# Designing a minibinder against a DUF2239 family protein from Dyella

Target sequence: MPSPTHQPPPSARGRNIHLFDRHWAWLDAQPISAQATLRRLVERASRDADGHYRKAAAKEDCYFYMRDAGGDRPQFEEAARALFADDRPRLRLCIASWPDDVRARIEAMLGAA

Starting binder: GSEMSEEERKAFKKLRRKLRDRLFMLFGQFYNAEGDKDLLRDIKKALEELLEEFRKSIPKFDLEDEEVKKFRKSFLKFISELRKEVEEAISQ

In silico complex, binder last:
């Protein structure tokens, strides 16, 4: 059980979380409580400063758009594989025969290469 | 074989969409795992469960139907390749 040396803020919710032993060992070695350390890490990650979570979410949104707009089109499966692999040149080749407006929407959803 | 009814074809297309979506989400998760072996083991387990669901549900349809045959071939090839990639990544 982690040490209860820090009170949670008023609006906090508690839930049981199971981590591997190595994660607890690292958390327990930090200069502040494991709870405060986790809160800080989650807050930093949730700000998504590098855009990692937004980029992952954008790829999933793009997959569903492609499925709805072109799921029966040639090379859809290869296009979806290229999408998740971040292989933009291969993706463009796979969707080259798709309508211009669909291709433009896909590029917009994924942002600038 | 016999032709699938319109209702059976709709059910097949719904199942195909479900299974294909799940496979592609797991494929995306594989790249997002970036070699994290705990995540890779979770993905391996999910792929095994997905394959079992495929094996239980696809035979309910006409396996000689051209759309069913095409899906079975592509799905089995893709899931086999992904499972191999995941196993190799776990072993590194």
């Amino acid at each position: 059980m982690p040490s209860p040396t820090h009170q949670p803020p008023p609006s906090a919710r508690g839930r049981n979380i199971h981590l591997f032993d190595r994660h607890w060992a690292w958390l327990d070695a930090q200069p502040i409580s494991a709870q405060a350390t986790l809160r800080r890490l989650v807050e930093r990650a949730s700000r998504d400063a590098d855009g990692h979570y937004r980029k992952a979410a954008a790829k999933e949104d793009c997959y569903f758009y492609m499925r709805d707009a072109g799921g029966d089109r040639p090379q859809f499966e290869e296009a979806a594989r290229a999408l998740f692999a971040d292989d933009r040149p291969r993706l463009r080749l796979c969707i080259a025969s798709w309508p211009d407006d669909v291709r433009a929407r896909i590029e917009a959803m994924l942002g600038a290469a | 074989g016999s032709e699938m009814s319109e209702e059976e074809r709709k059910a097949f297309k719904k199942l195909r969409r479900k299974l294909r979506d799940r496979l592609f989400m797991l494929f995306g998760q594989f790249y997002n795992a970036e070699g994290d072996k705990d995540l890779l083991r979770d993905i391996k387990k999910a792929l095994e469960e997905l394959l079992e669901e495929f094996r239980k549900s696809i035979p309910k349809f006409d396996l000689e139907d051209e759309e069913v045959k095409k899906f079975r071939k592509s799905f089995l090839k893709f899931i086999s390749e992904l499972r191999k990639e995941v196993e190799e990544a776990i072993s590194q």

All structures here are computed, and each change in binding reflects a model's assessment of the predicted interface rather than a measurement.

## Arg17Leu, Asp21Val, Phe24Val and Phe78Trp

This variant is predicted to bind far more weakly than the starting design, our first incumbent. In that design's helix 1, Asp21 forms a salt bridge with target Arg67 and a hydrogen bond with target Tyr63, while Phe24 nestles among the target's Tyr63, Glu77, Ala80, Arg81 and Phe84. Valine offers neither a charge nor a broad ring, a plausible problem, although the variant cannot be placed reliably.

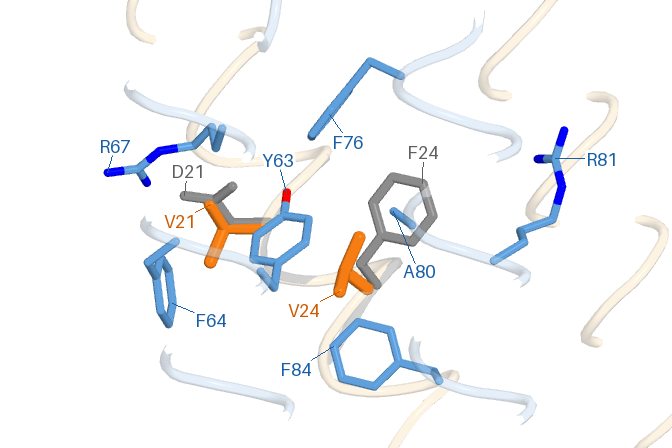
Phe24Val and Asp21Val laid onto the incumbent's pose near target Tyr63, Arg67 and Phe84, with old side chains gray, new ones orange and target residues blue. These views use one predicted model apiece and draw its polar contacts as dashes; the text follows the consensus of the predictions, so the two can differ.

## Phe24Leu, Phe27Ile, Asp38Gln and Phe78Leu

The modelled interface deteriorates sharply, leaving no dependable binding mode. All three binder phenylalanines normally lie against target Arg81, and Asp38 in helix 2 pairs with target Arg22. Smaller aliphatic groups may be poor replacements for those rings, and neutral glutamine cannot form the salt bridge.

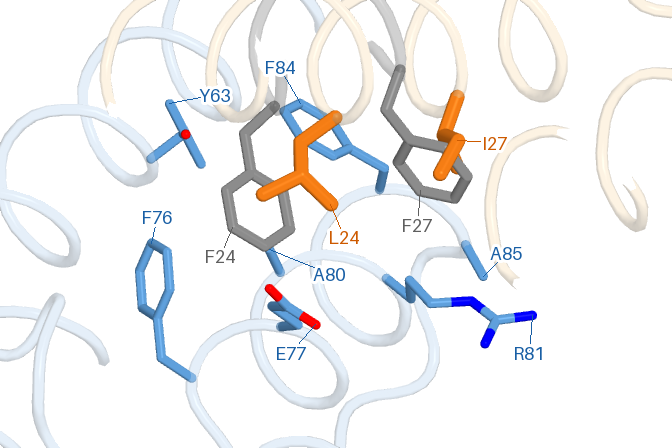
Phe24Leu and Phe27Ile beside target Tyr63, Arg81 and Phe84.

## Arg17Asp, Asp21Pro and Asp38Leu

Together, these substitutions are expected to reduce affinity. Binder Asp17 turns a like-charge encounter with target Arg67 into a salt bridge. However, Pro21 gives up the polar bonds of Asp21 and simply rests against target Tyr63 and Phe64, while Leu38 loses its hold on the target. Proline may also strain helix 1.

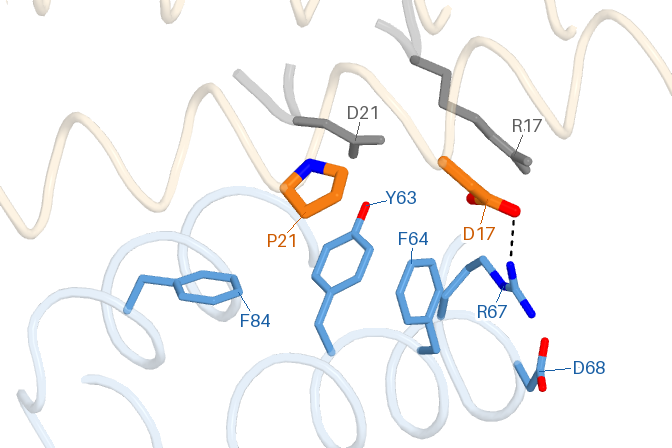
Asp21Pro and Arg17Asp near target Tyr63, Phe64 and Arg67.

## Arg17Tyr, Arg20Gln and Met25Ile

This combination is predicted to be harmless but no real gain, so the incumbent stays. Binder Gln20 meets target Glu77 with a hydrogen bond in place of a salt bridge, and Ile25 loses methionine's reach to target Tyr63 and Phe64. Removing the positive charge beside target Arg67 may compensate, as may a new salt bridge from binder Lys13 to target Asp72.

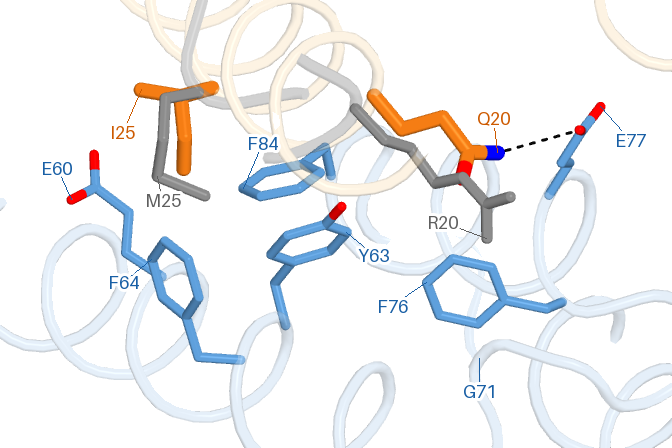
Met25Ile and Arg20Gln with target Glu60, Glu77 and Phe84.

## Arg17Lys, Tyr31Phe and Phe78Val

Predicted binding becomes much weaker. Lys17 keeps a positive charge beside target Arg67, and Phe31 touches target Phe84 as well as Ala85. In helix 3, Val78 contacts target Glu77 instead of Arg81. Losing the ring at 78 or the hydroxyl at 31 could matter, but these modest shifts do not readily explain so large a drop.

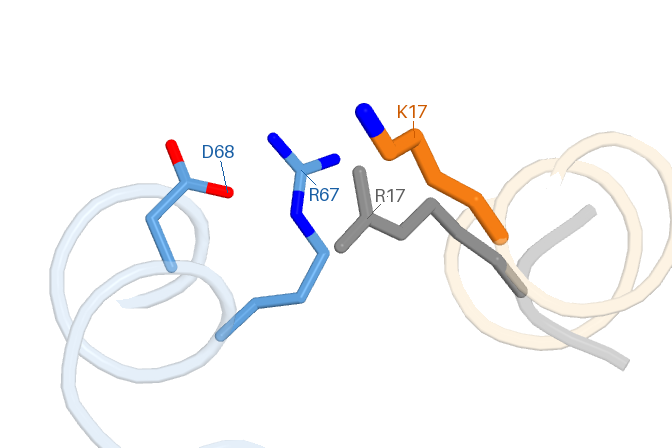
Arg17Lys beside target Arg67 and Asp68.

## Arg20Phe, Ser57Glu and Phe78Tyr

This variant is predicted to bind more tightly and becomes the incumbent, with all three substitutions carried forward. Binder Tyr78 retains the ring against target Arg81, adds packing with Glu77 and hydrogen-bonds to target Glu78, including its backbone. Binder Phe20 lies against Glu77 where arginine made a salt bridge, and Glu57 has no lasting target contact. Tyrosine's ability to both pack and hydrogen-bond is a likely contributor, though it is not tested alone.

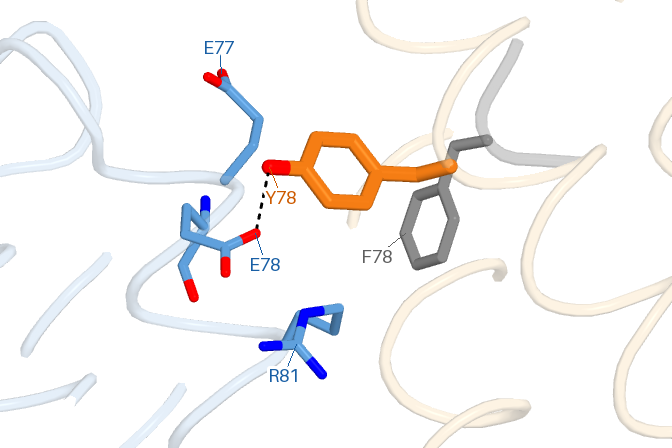
Phe78Tyr with target Glu77, Glu78 and Arg81.

## Arg17Asp, Phe20Tyr, Phe24Glu and Asp38Ala

A large loss of affinity is expected, and the model settles on no convincing arrangement. In the incumbent's pose, Glu24 would bury a negative charge among the target's aromatic rings and near its Glu77, which is probably costly. Ala38 also cannot pair with target Arg22.

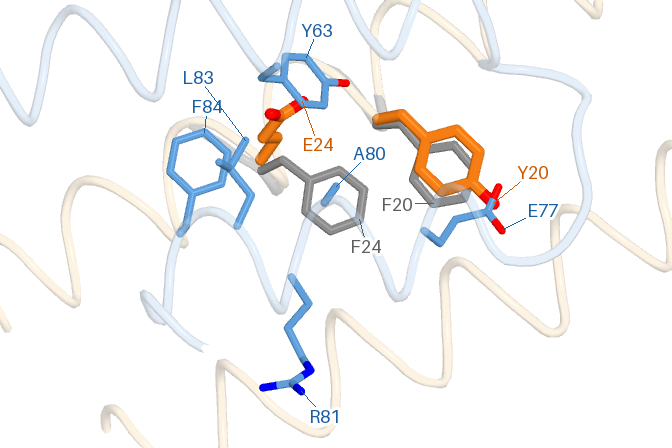
Phe24Glu and Phe20Tyr laid onto the incumbent's pose near target Tyr63, Glu77 and Phe84.

## Arg17Gln, Asp21Lys and Phe24Lys

The modelled interface deteriorates, and the binder adopts a different pose. Lys24 leaves the site that held phenylalanine to pair with target Asp61 and lean on target Phe64, while Gln17 and Lys21 find no stable partners. Repulsion between Lys21 and target Arg67 may help drive the move.

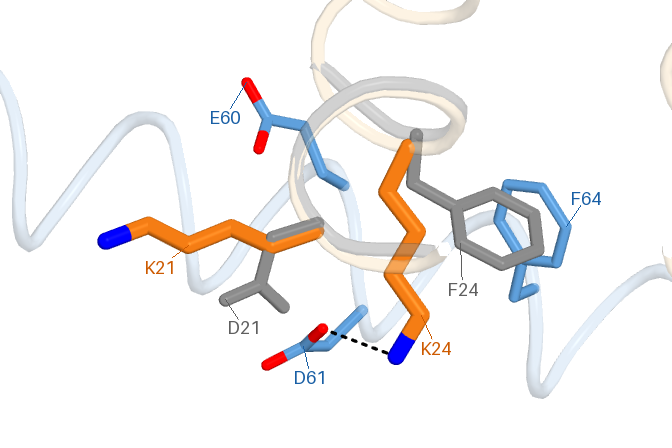
Phe24Lys and Asp21Lys near target Glu60, Asp61 and Phe64, with the old binder laid onto the new pose.

## Phe24Ile, Gly28Ser, Asn32Glu and Asp36Asn

These substitutions are predicted to be very harmful, and the binder's placement becomes uncertain. Isoleucine is hydrophobic, but its branched shape may not fill the space Phe24 occupies. Ser28 adds bulk where glycine grazes target Phe84, and Asn36 removes a loop charge that pairs with target Arg22.

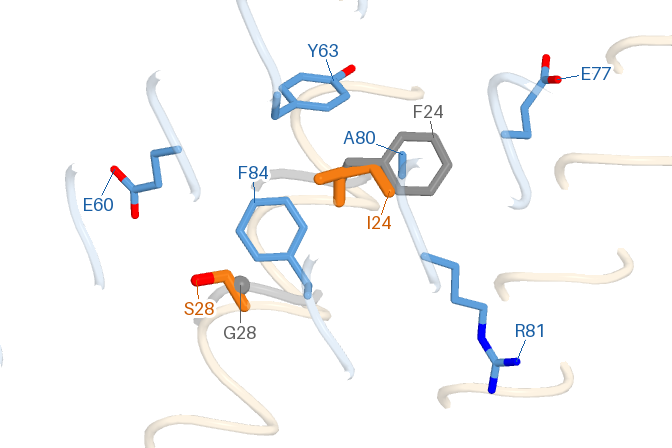
Phe24Ile and Gly28Ser near target Glu60, Tyr63 and Phe84.

## Asp21Tyr, Phe24Val, Tyr78Arg and Glu81Gln

Computed binding falls steeply, with no trustworthy pose to inspect. The binder gives up the acid that pairs with target Arg67, the central ring at 24 and the tyrosine that bonds to target Glu78. Any of these losses could contribute.

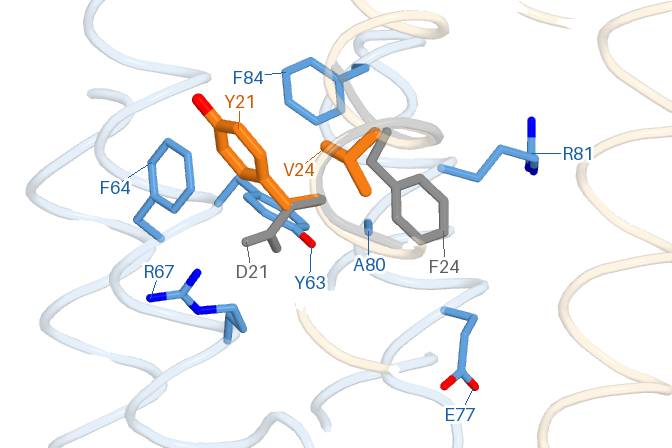
Phe24Val and Asp21Tyr laid onto the incumbent's pose near target Tyr63, Arg67 and Phe84.

## Phe20Trp, Asp21Thr and Tyr78Gln

The variant is predicted to bind far more weakly. It lacks a well-defined pose even with Phe24 intact, suggesting that this ring needs support. Thr21 has no charge to offer target Arg67, and Gln78 has no flat aromatic face for target Arg81.

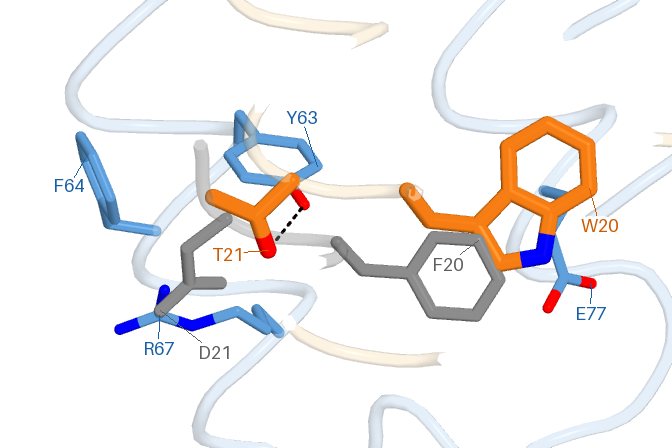
Asp21Thr and Phe20Trp with target Tyr63, Arg67 and Glu77.

## Phe20Tyr, Asp21Glu, Phe27Leu and Tyr78Ser

Here the modelled interface deteriorates so much that its contacts cannot be trusted. Glu21 keeps its charge, but the extra length may misalign it with target Tyr63 and Arg67. Alternatively, the cost may lie with Leu27 and Ser78, which strip rings from around target Arg81.

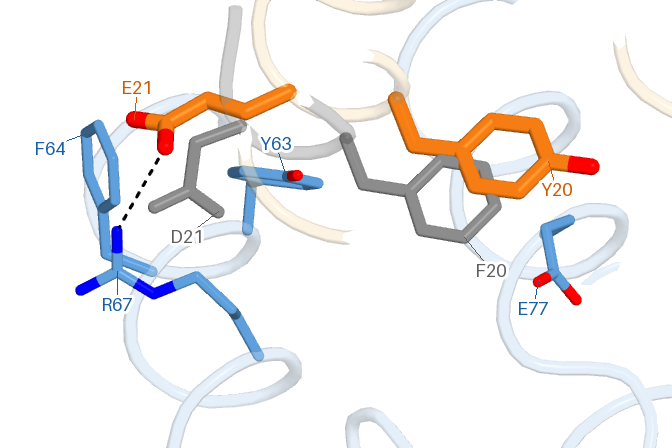
Asp21Glu and Phe20Tyr with target Tyr63, Arg67 and Glu77.

## Phe27Tyr, Leu39Ile, Asp42Glu and Ala46Lys

This set is expected to enhance affinity, and all four substitutions pass into the new incumbent. Tyr27 in helix 1 keeps phenylalanine's contact with target Arg81 and also reaches target Phe84. That broader packing may explain the gain, although the helix 2 substitutions, which make no consistent target contact, could help indirectly.

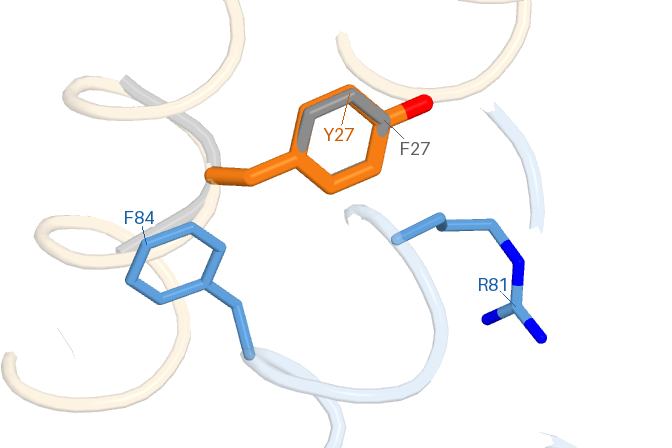
Phe27Tyr beside target Arg81 and Phe84.

## Met25Ile, Tyr27Phe and Tyr31Gly

Predicted affinity drops greatly. Gly31 loses tyrosine's packing against target Phe84 and Ala85, Ile25 no longer reaches target Tyr63 or Phe84, and binder Asp38 lets go of target Phe20 and Arg22. Phe27 keeps its contacts, and binder Glu81 and Glu85 gain salt bridges to target Arg81. Since Met25Ile was tolerated in an earlier combination, the missing ring at 31 is the stronger suspect.

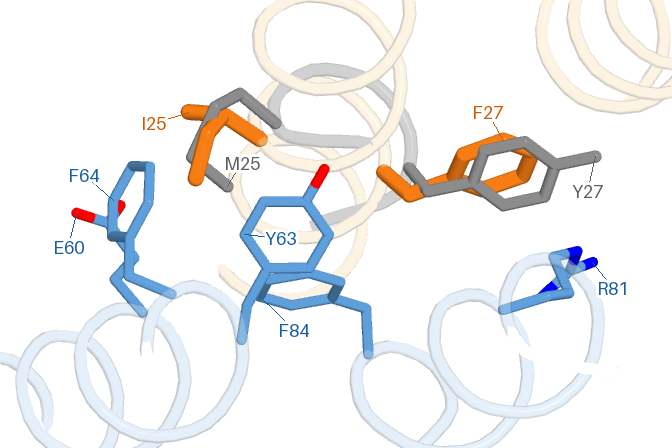
Met25Ile and Tyr27Phe near target Glu60, Phe64, Arg81 and Phe84.

## Phe20Trp, Gly28Asp and Tyr31Phe

The combination is predicted to be strongly harmful. Binder Trp20 and Phe31 keep their predecessors' partners, but Asp28 presses against target Phe84 and brings a negative charge close to target Glu60. Crowding and repulsion may shift the binder, whose Tyr27 loses target Phe84 and whose Asp38 loses its salt bridge to target Arg22.

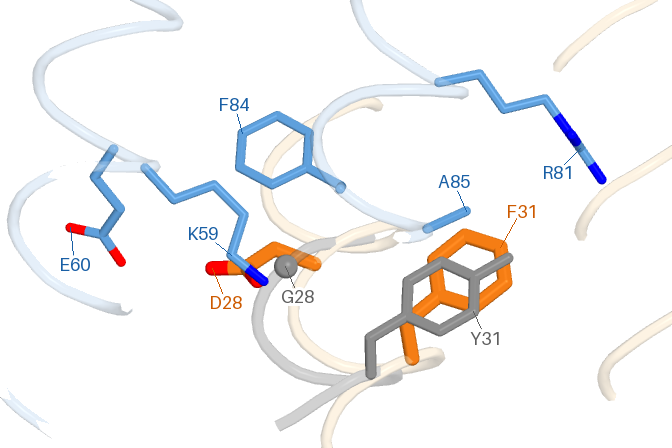
Tyr31Phe and Gly28Asp near target Glu60, Phe84 and Ala85.

## Phe24Tyr, Asn32Tyr and Glu34Val

Much weaker binding is predicted, without a credible docked structure. The site around binder Phe24 may have no room for an added hydroxyl. However, bulky Tyr32 also replaces an asparagine that hydrogen-bonds to target His52, so the cause remains open.

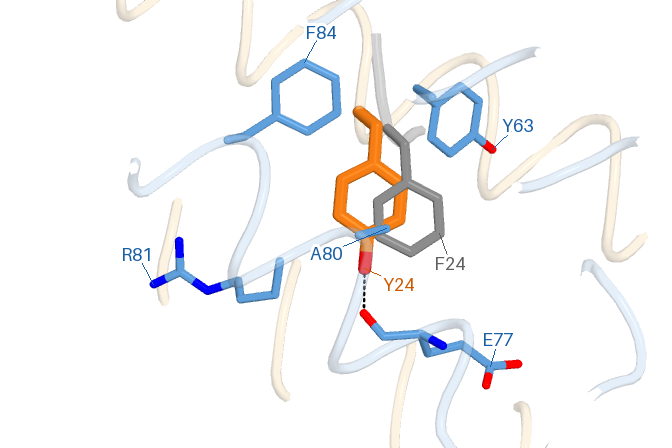
Phe24Tyr among target Tyr63, Ala80, Arg81 and Phe84.

## Arg17Glu, Phe20Tyr and Tyr78Arg

These substitutions are expected to reduce affinity. Binder Glu17 pairs with target Arg67, Tyr20 hydrogen-bonds to target Glu77, and Arg78 forms salt bridges with target Glu77 and Glu78. Yet Glu17 also approaches the target's acidic Asp68, and Arg78 puts a positive charge beside target Arg81, where tyrosine packed. On this surface of mixed charges, repulsion and lost packing may outweigh the new attractions.

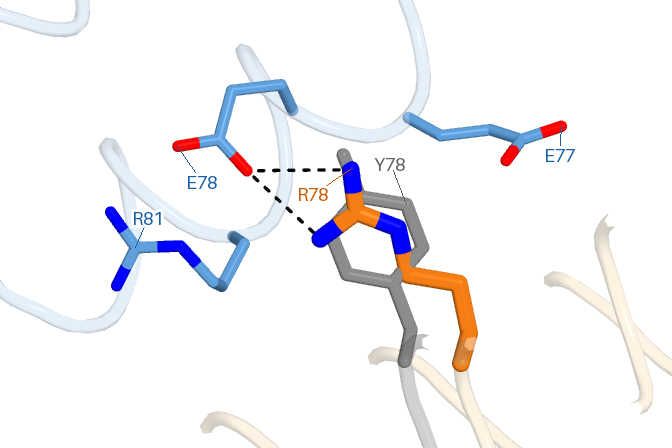
Tyr78Arg with target Glu77, Glu78 and Arg81.

## Glu34Asp, Glu53Phe, Glu64Asp and Tyr78Glu

The modelled interface deteriorates severely. The binder's new Glu78 forms a salt bridge with target Arg81 but forfeits tyrosine's packing and its hydrogen bonds to the target's Glu78. The other substituted residues have little or no target contact, which points to position 78 without proving it responsible.

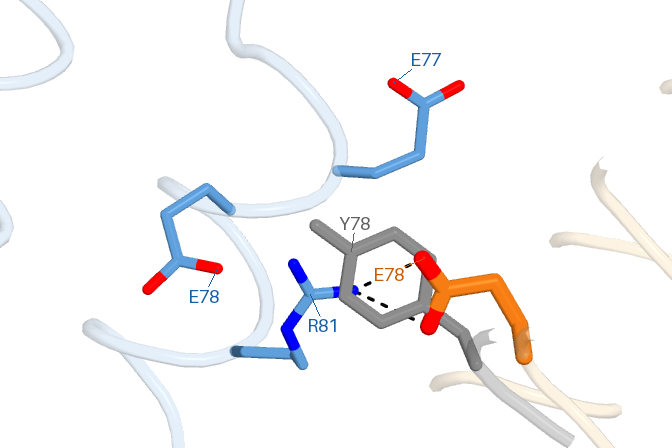
Tyr78Glu with target Glu77, Glu78 and Arg81.

## The resulting design

The overall best design combines Arg20Phe, Ser57Glu and Phe78Tyr with Phe27Tyr, Leu39Ile, Asp42Glu and Ala46Lys. It is predicted to bind far more tightly than the starting binder, and its interface is modelled with confidence.

Final binder: GSEMSEEERKAFKKLRRKLFDRLFMLYGQFYNAEGDKDILREIKKKLEELLEEFRKEIPKFDLEDEEVKKFRKSFLKYISELRKEVEEAISQ

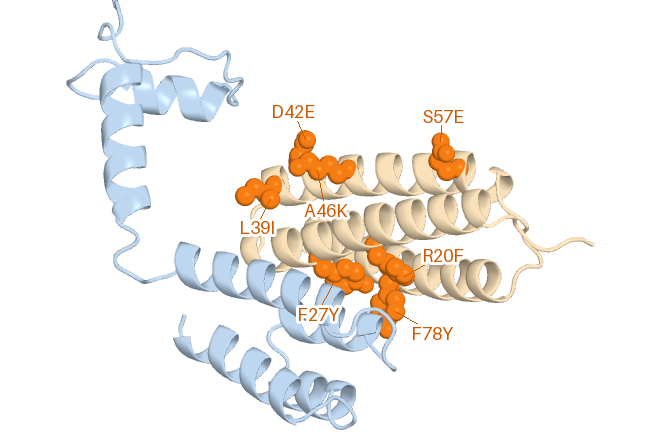
The whole final complex, with the target pale blue, the binder pale orange and side chains that differ from the start as orange spheres.

## What this target wants from a binder

The predictions favor aromatic side chains around the target's Arg81 and Phe84: phenylalanine at binder position 24 and tyrosines at 27, 31 and 78, with Tyr78 also hydrogen-bonding to target Glu78. Binder Phe20 and Met25 extend the packing. Polar contacts flank this core, with binder Asp21 engaging target Tyr63 and Arg67, Asn32 engaging target His52, and Asp38 engaging target Arg22.

Every variant that replaces Asp21, Phe24 or Tyr31 fares worse in the predictions, even when the replacement is chemically similar. They also disfavor an acid in place of Gly28 and a small or charged residue at 78. Because substitutions always come in groups, these preferences are inferences, but they suggest keeping well-fitted rings rather than trading them for extra salt bridges.